# Nanobody design against a LysR family transcriptional regulator

The target is a LysR family transcriptional regulator from Gammaproteobacteria.

Target sequence: MSKLRQMEVFVAVVEAGSFAEAAVQVGMSAVMVGRHIQSLETALNTRLIQRTTRRQSVTGEGRLFYAEAKTALEQIEYAFKRVEASPPTDPAACCA

Starting nanobody, numbered sequentially along the chain: DVQLVESGGGLVQPGGSLRLSCAASGRTFSSLSFGWFRQAPGKAREFVVAINRYGMTLDAVSLEGRFTISRDNAKNTVYLQINSLRPEDTAVYYCASGTTSGIMALRTESGFDYWGQGTLVTVSS

Predicted structure:
Amino acid sequence: MSKLRQMEVFVAVVEAGSFAEAAVQVGMSAVMVGRHIQSLETALNTRLIQRTTRRQSVTGEGRLFYAEAKTALEQIEYAFKRVEASPPTDPAACCA
Amino acid sequence: DVQLVESGGGLVQPGGSLRLSCAASGRTFSSLSFGWFRQAPGKAREFVVAINRYGMTLDAVSLEGRFTISRDNAKNTVYLQINSLRPEDTAVYYCASGTTSGIMALRTESGFDYWGQGTLVTVSS
């Protein structure tokens, strides 16, 4: 799992408001979403989302990291858009 | 429409605790997200804490974890537990609700469609 993918998964969880909804958005199981978040927390040596059997809360560190991660992901997207030299192939000609 | 009625405000001593209630009606409670905002005299209304329809929560960092939101779907009620009260916590506390699920969007007033009348909390100096 890359740090970039872990960040994308975390941002998706926070923005969707649930692990299950984020799982649909990022195309993986809710278990795998949880593993991505756990790996990110291990790499940062901090808890980003506090979970109990009844509750989930975004921690103070989670809120701070979300702001930084969201900004970073937006800058990556912006970089692609600024240097986009040719659009994707015609969708009608792409794939079946 | 959703109607929200706050209760539980009053006069408290510094260092004390208080629990506010917000009774919700008019739509399926489990489909709603809720937030608490507060407005001190002469100040803009500010975010305190939110809970989305899935039970994920977020609080304002400046409040140092002293404010806890919870929901009781069986009673159609949202609570705000306030601990270690300080004089600067004196404000009118508003319950808000809407259908937005993204927890970061619930930090702003635009994340909510329905508002209660507010309940006054006064912390003596």

Every structure and binding outcome described here is computed rather than measured.

## Step 1: M104Y

In the starting design, our initial reference, CDR3 residue M104 rests against the target's V14, R63 and Y66. Our model estimates that M104Y diminishes binding. The variant has no reliably predicted binding mode, so we cannot assign contacts to the tyrosine. A rigid ring probably fits poorly where methionine can bend between its neighbors.

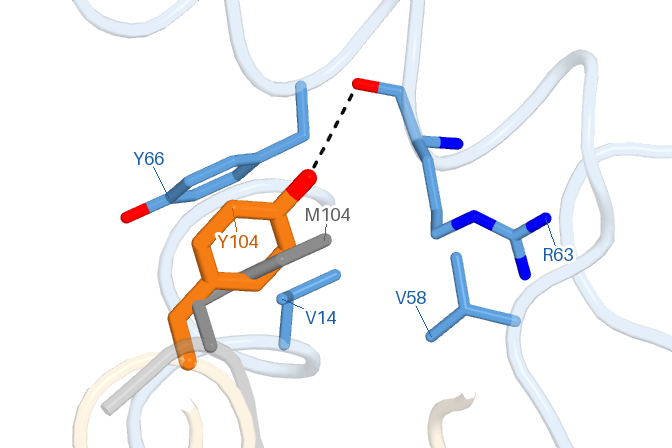
M104Y with target V14, V58, R63 and Y66; in the close-ups, the old side chain is gray, the new one orange and the target's residues blue. Here and below, any dashes link polar atoms that lie close in one sampled model; the text follows the consensus of the predictions, so the two can differ.

## Step 2: L58E

L58, in CDR2, lies against the target's V58 and R63. The L58E variant looks like a worse binder than the reference in the prediction, and its placement is uncertain. Glutamate might in principle pair with the arginine, but putting a charge against valine likely costs more than that pairing could return.

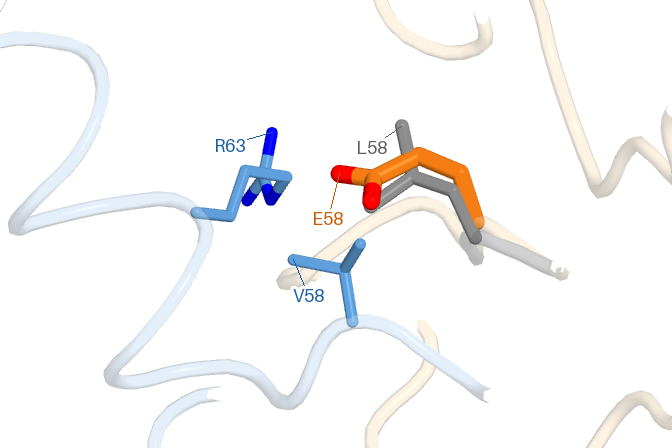
L58E laid onto the earlier design's pose, with target V58 and R63.

## Step 3: R107E

R107, in CDR3, holds its positive charge close to that of the target's R63. R107E is predicted to render the binder far more potent. The glutamate forms a salt bridge with R63, and turning a repulsion into an attraction plausibly explains the size of the gain. This variant becomes the reference.

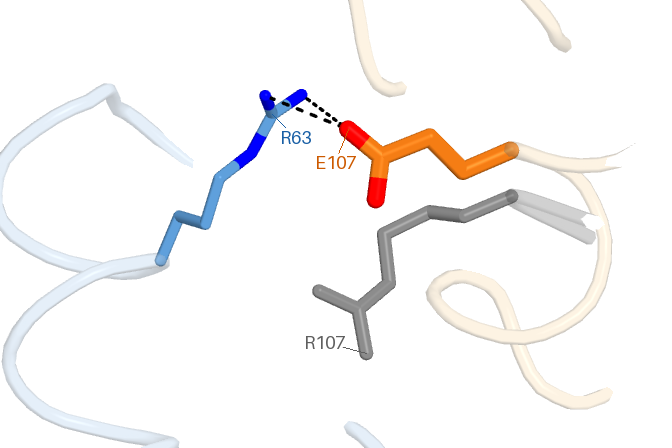
R107E with target R63.

## Step 4: I103Y

CDR3 residue I103 both packs against the target's V14 and shares a backbone-to-backbone hydrogen bond with it. After I103Y, the computed affinity is much lower. The model cannot settle on an arrangement for the complex. I suspect the ring is too bulky for a position where the main chains approach so closely.

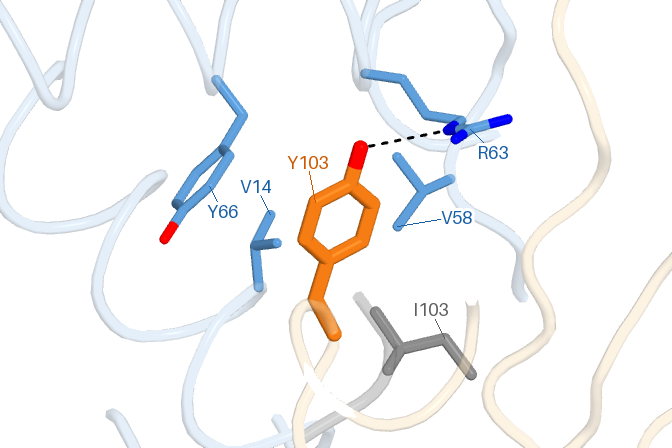
I103Y with target V14, V58, R63 and Y66.

## Step 5: N52Y

N52, in CDR2, hydrogen-bonds to the backbone of the target's G17. Our model estimates that N52Y greatly diminishes binding, and it gives no dependable pose. Glycine leaves its backbone accessible to a short polar side chain, whereas tyrosine probably overshoots that site and crowds the loop.

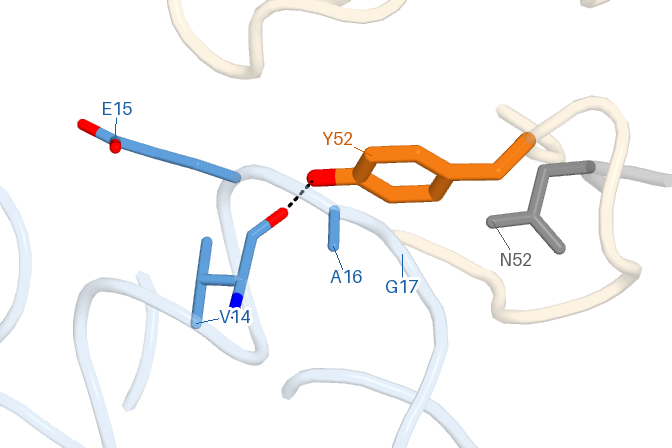
N52Y with target V14, E15, A16 and G17.

## Step 6: M56T

In the reference, CDR2 residue M56 stretches across the target's G17, F19 and V58. The modelled M56T variant looks like a much worse binder. Its position on the target is unresolved, but threonine is short, branched and partly polar, and seems unlikely to cover the nonpolar surface that methionine reaches.

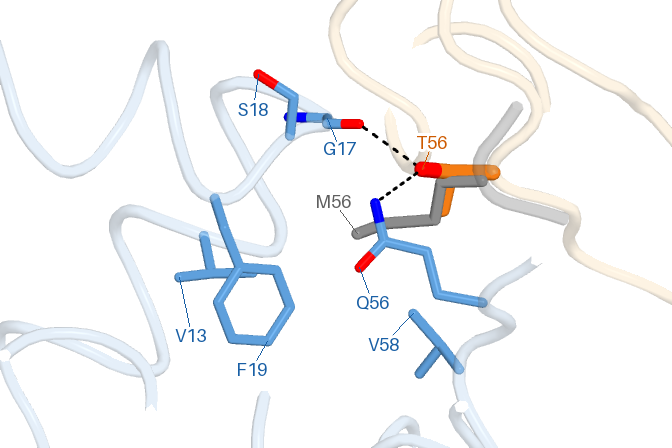
M56T with target V13, G17, S18, F19, Q56 and V58.

## Step 7: I103F

We return to I103 and its side-chain and backbone contacts with the target's V14. I103F is predicted to render the binder far less potent. The phenylalanine touches target V14 and V58, but the backbone hydrogen bond is gone. Binder M104 also leaves target R63, while binder T57 gains packing and a hydrogen bond with target R55.

Since phenylalanine and tyrosine both fare badly, the ring is a likelier culprit than the hydroxyl. It may push CDR3 out of its close fit.

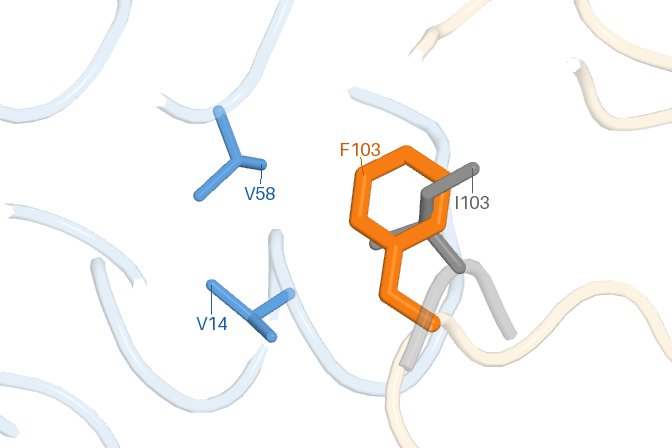
I103F with target V14 and V58.

## Step 8: Y54L

Y54, in CDR2, lies over the target's S18 and E21. After Y54L, the expected affinity is much lower. Leucine still touches both residues, so the contacts alone do not explain the drop. A broad ring with a polar tip may suit this polar patch better than an aliphatic side chain.

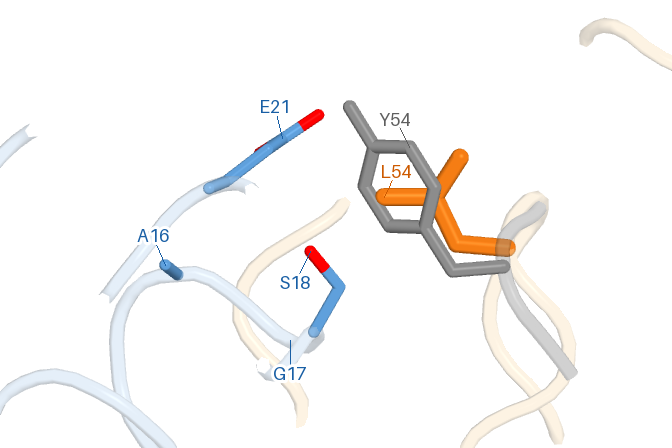
Y54L with target A16, G17, S18 and E21.

## Step 9: D59N

D59, in CDR2, makes a hydrogen bond involving backbone with the target's R63. Our model estimates that D59N leaves binding essentially unchanged. Asparagine keeps that bond, and binder T57 gains one to target S57. The negative charge here seems dispensable. The reference keeps its aspartate.

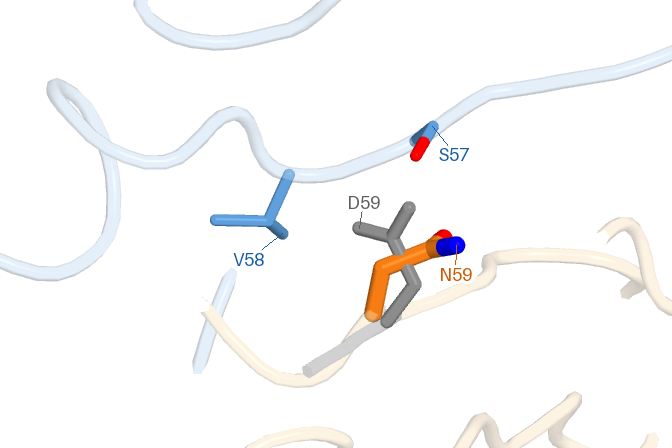
D59N with target S57 and V58.

## Step 10: G55D

The binder's G55, in CDR2, only grazes the target's Q56. The G55D variant looks neither better nor worse than the reference in the prediction. Aspartate stays just as peripheral, apparently finding neither a partner nor an obstacle, and is not carried forward.

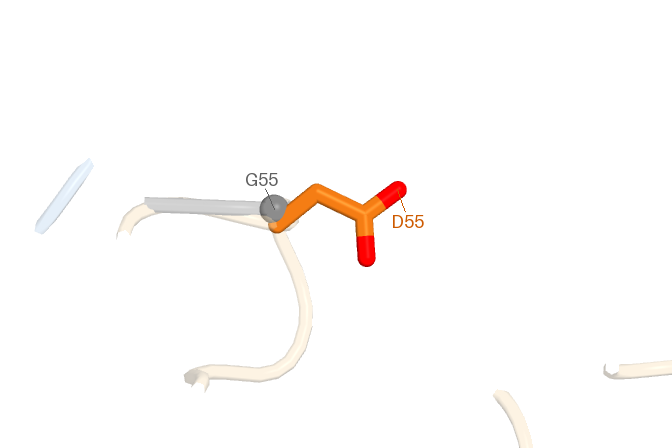
G55D, with no target residue close enough to be drawn.

## Step 11: M104W

This replacement revisits M104, which sits among the target's V14, R63 and Y66. M104W is predicted to render the binder far less potent. As with tyrosine, no trustworthy complex emerges. Together the variants suggest that this site accommodates a slender, flexible chain more readily than a rigid aromatic group.

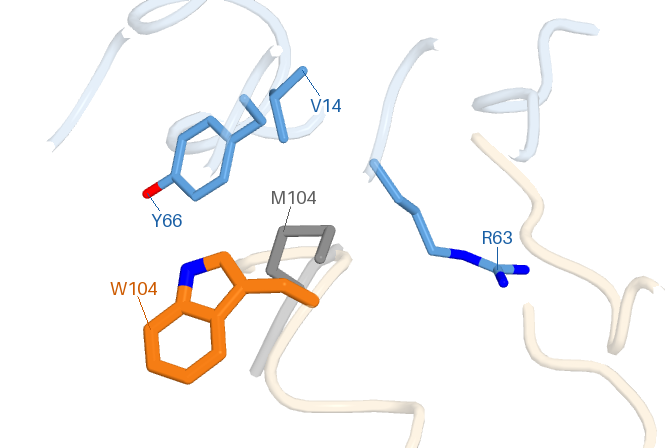
M104W with target V14, R63 and Y66.

## Step 12: G55Q

Binder G55 is still at the margin of the interface, just within reach of target Q56. After G55Q, the computed affinity is about the same. Glutamine brushes the target's R55 and Q56 without engaging either, so the position probably has room to spare. Glycine stays in the reference.

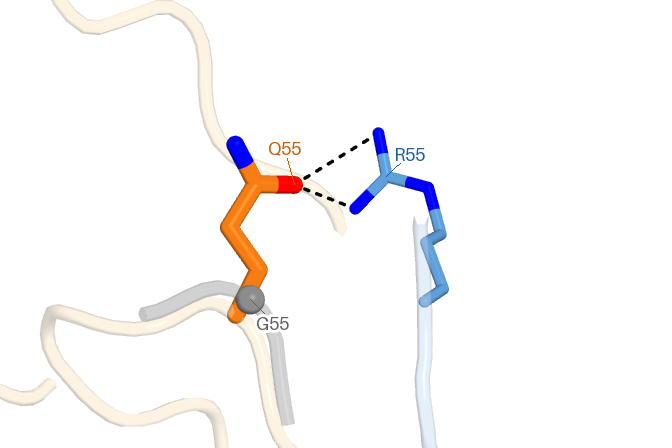
G55Q with target R55.

## Step 13: G102N

G102, in CDR3, skims the target's V14, E15, A16 and G17, where a helix runs into a loop. Our model estimates that G102N greatly boosts binding. Asparagine packs against target E15, although binder M56 loses target F19 and binder L58 loses target R63.

A modest polar side chain may fill space that glycine leaves empty, and could also make CDR3 less floppy, though the contacts only partly account for so large a gain. The new reference carries G102N+R107E.

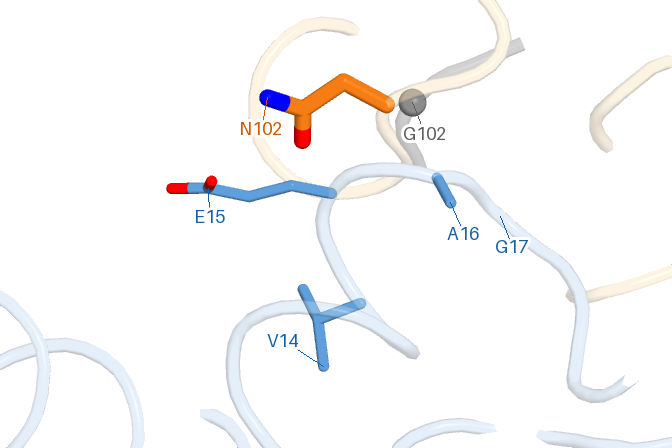
G102N with target V14, E15, A16 and G17.

## Step 14: Y54K

The binder's Y54 still covers target S18 and E21. The modelled Y54K variant looks like a much worse binder than the reference. Lysine keeps S18 but loses E21, forming no salt bridge despite the opposite charges. Framework residue I69 picks up a backbone hydrogen bond with target R55, which evidently does not compensate. As with leucine, the missing ring is the likely problem.

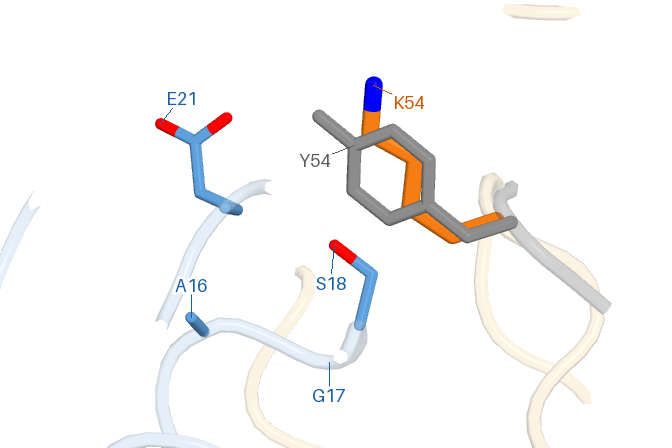
Y54K with target A16, G17, S18 and E21.

## Step 15: S101Y

S101, in CDR3, makes only glancing contact with the target stretch from V14 to G17. S101Y is predicted to render the binder less potent. Tyrosine packs against target A16, and binder M56 regains target F19, so the contacts offer no clear explanation. Extra bulk may disturb the adjoining part of CDR3.

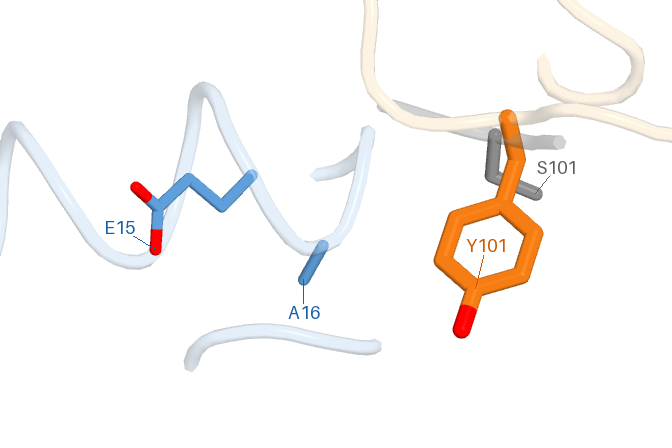
S101Y with target E15 and A16.

## Step 16: Y54V

Here valine replaces the binder's Y54 over target S18 and E21. After Y54V, the expected affinity is much lower. Valine reaches only S18. With leucine, lysine and valine all costly, whether or not they touch E21, the simplest inference is that this patch needs tyrosine's flat ring, perhaps along with its hydroxyl.

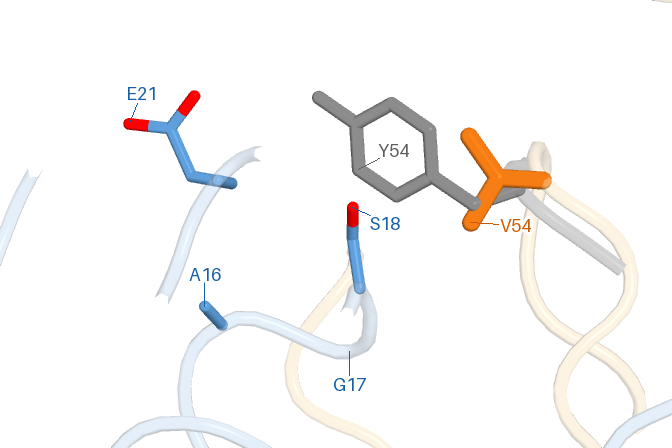
Y54V with target A16, G17, S18 and E21.

## Step 17: D59N

D59N comes up again, now in the G102N+R107E background, where D59 retains its backbone hydrogen bond with target R63. Our model estimates that the replacement makes no real difference to binding. This time asparagine loses that bond and only skirts target S57, while binder T57 again hydrogen-bonds to S57. These changes may offset each other, or both may matter little. The reference is unchanged.

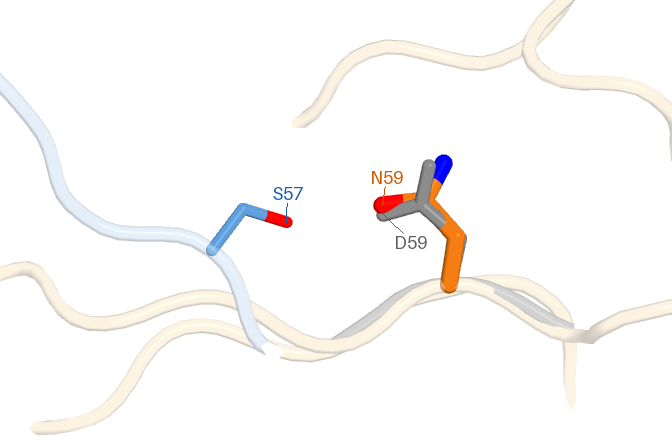
D59N with target S57.

## Step 18: S101L

Binder S101 sits lightly beside target residues V14 to G17. The S101L variant looks like a worse binder than the reference in the prediction. Leucine makes no firmer contact with that stretch, and binder I103 stops packing on target V14. Together with the tyrosine result, this suggests that a large side chain here unsettles the loop.

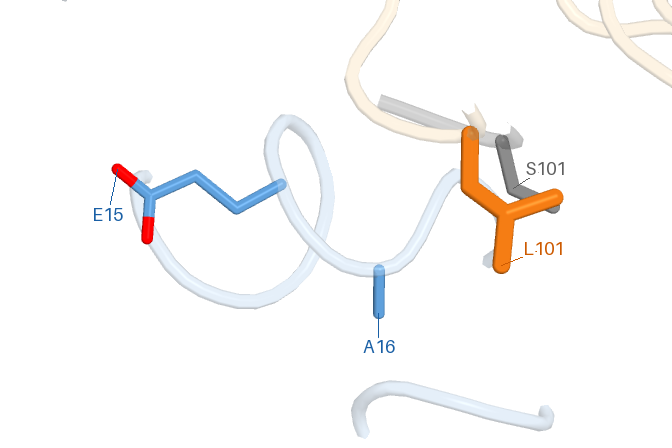
S101L with target E15 and A16.

## Step 19: N102R

The binder's N102 rests on the target's E15. N102R is predicted to render the binder far less potent. Arginine merely brushes target E15 and Y66, with no salt bridge. Binder I103 loses its backbone hydrogen bond to target V14, and binder E107 stops packing against target R63. In CDR2, M56 and L58 recover their contacts with target F19 and R63, respectively. The long side chain probably displaces CDR3, so this position seems to reward only a moderate increase in size over glycine.

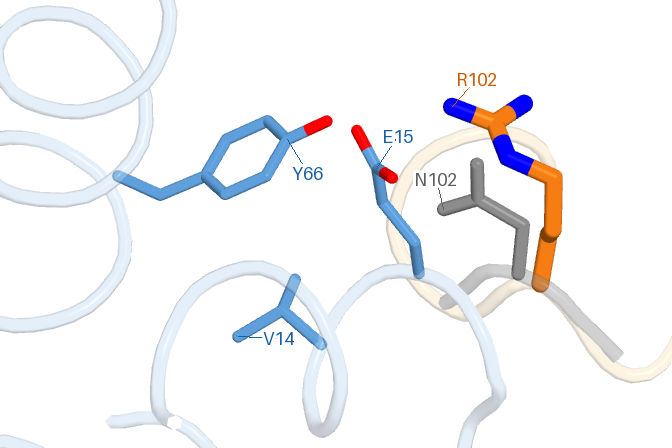
N102R with target V14, E15 and Y66.

## The resulting design

The best design overall is G102N+R107E. It is predicted to bind far better than the starting nanobody, and its interface is modelled with confidence.

Final sequence: DVQLVESGGGLVQPGGSLRLSCAASGRTFSSLSFGWFRQAPGKAREFVVAINRYGMTLDAVSLEGRFTISRDNAKNTVYLQINSLRPEDTAVYYCASGTTSNIMALETESGFDYWGQGTLVTVSS

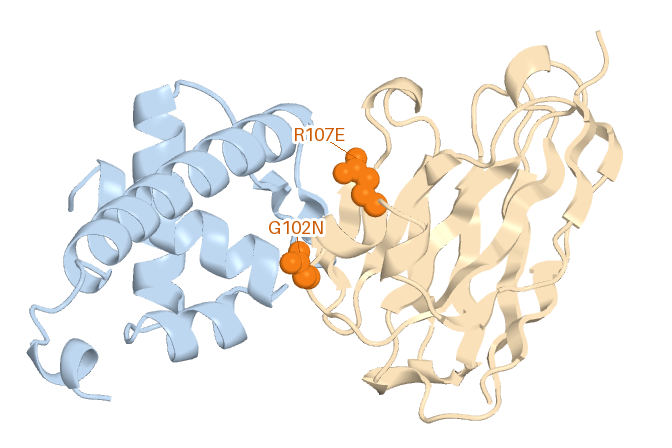
The whole final complex, with the target pale blue, the binder pale orange and the side chains that differ from the start as orange spheres.

## What this target wants

In CDR3, the predictions favor an acidic residue at 107, opposite the target's R63, and a compact polar residue such as asparagine at 102, against target E15. Between them, they favor isoleucine at 103, with its backbone bonded to target V14, and flexible methionine at 104, among target V14, R63 and Y66. Position 101 does best as a small serine.

In CDR2, they favor asparagine at 52 for the backbone of target G17, tyrosine at 54 over target S18 and E21, and nonpolar M56 and L58 against target V58. Binder T57 pairs its backbone with the target strand at Q56 and V58, though no replacement tests it. Positions 55 and 59 tolerate the polar replacements tried, with no predicted gain.

The predictions argue against aromatic rings at 52, 103 and 104, bulk at 101, arginine at 102 or 107, shortening M56, and giving up the ring at 54. A nearby opposite charge is also not enough to justify a replacement. Glutamate at 58, lysine at 54 and arginine at 102 all lower predicted binding, while the charge change that helps, at 107, relieves an existing repulsion and forms a salt bridge.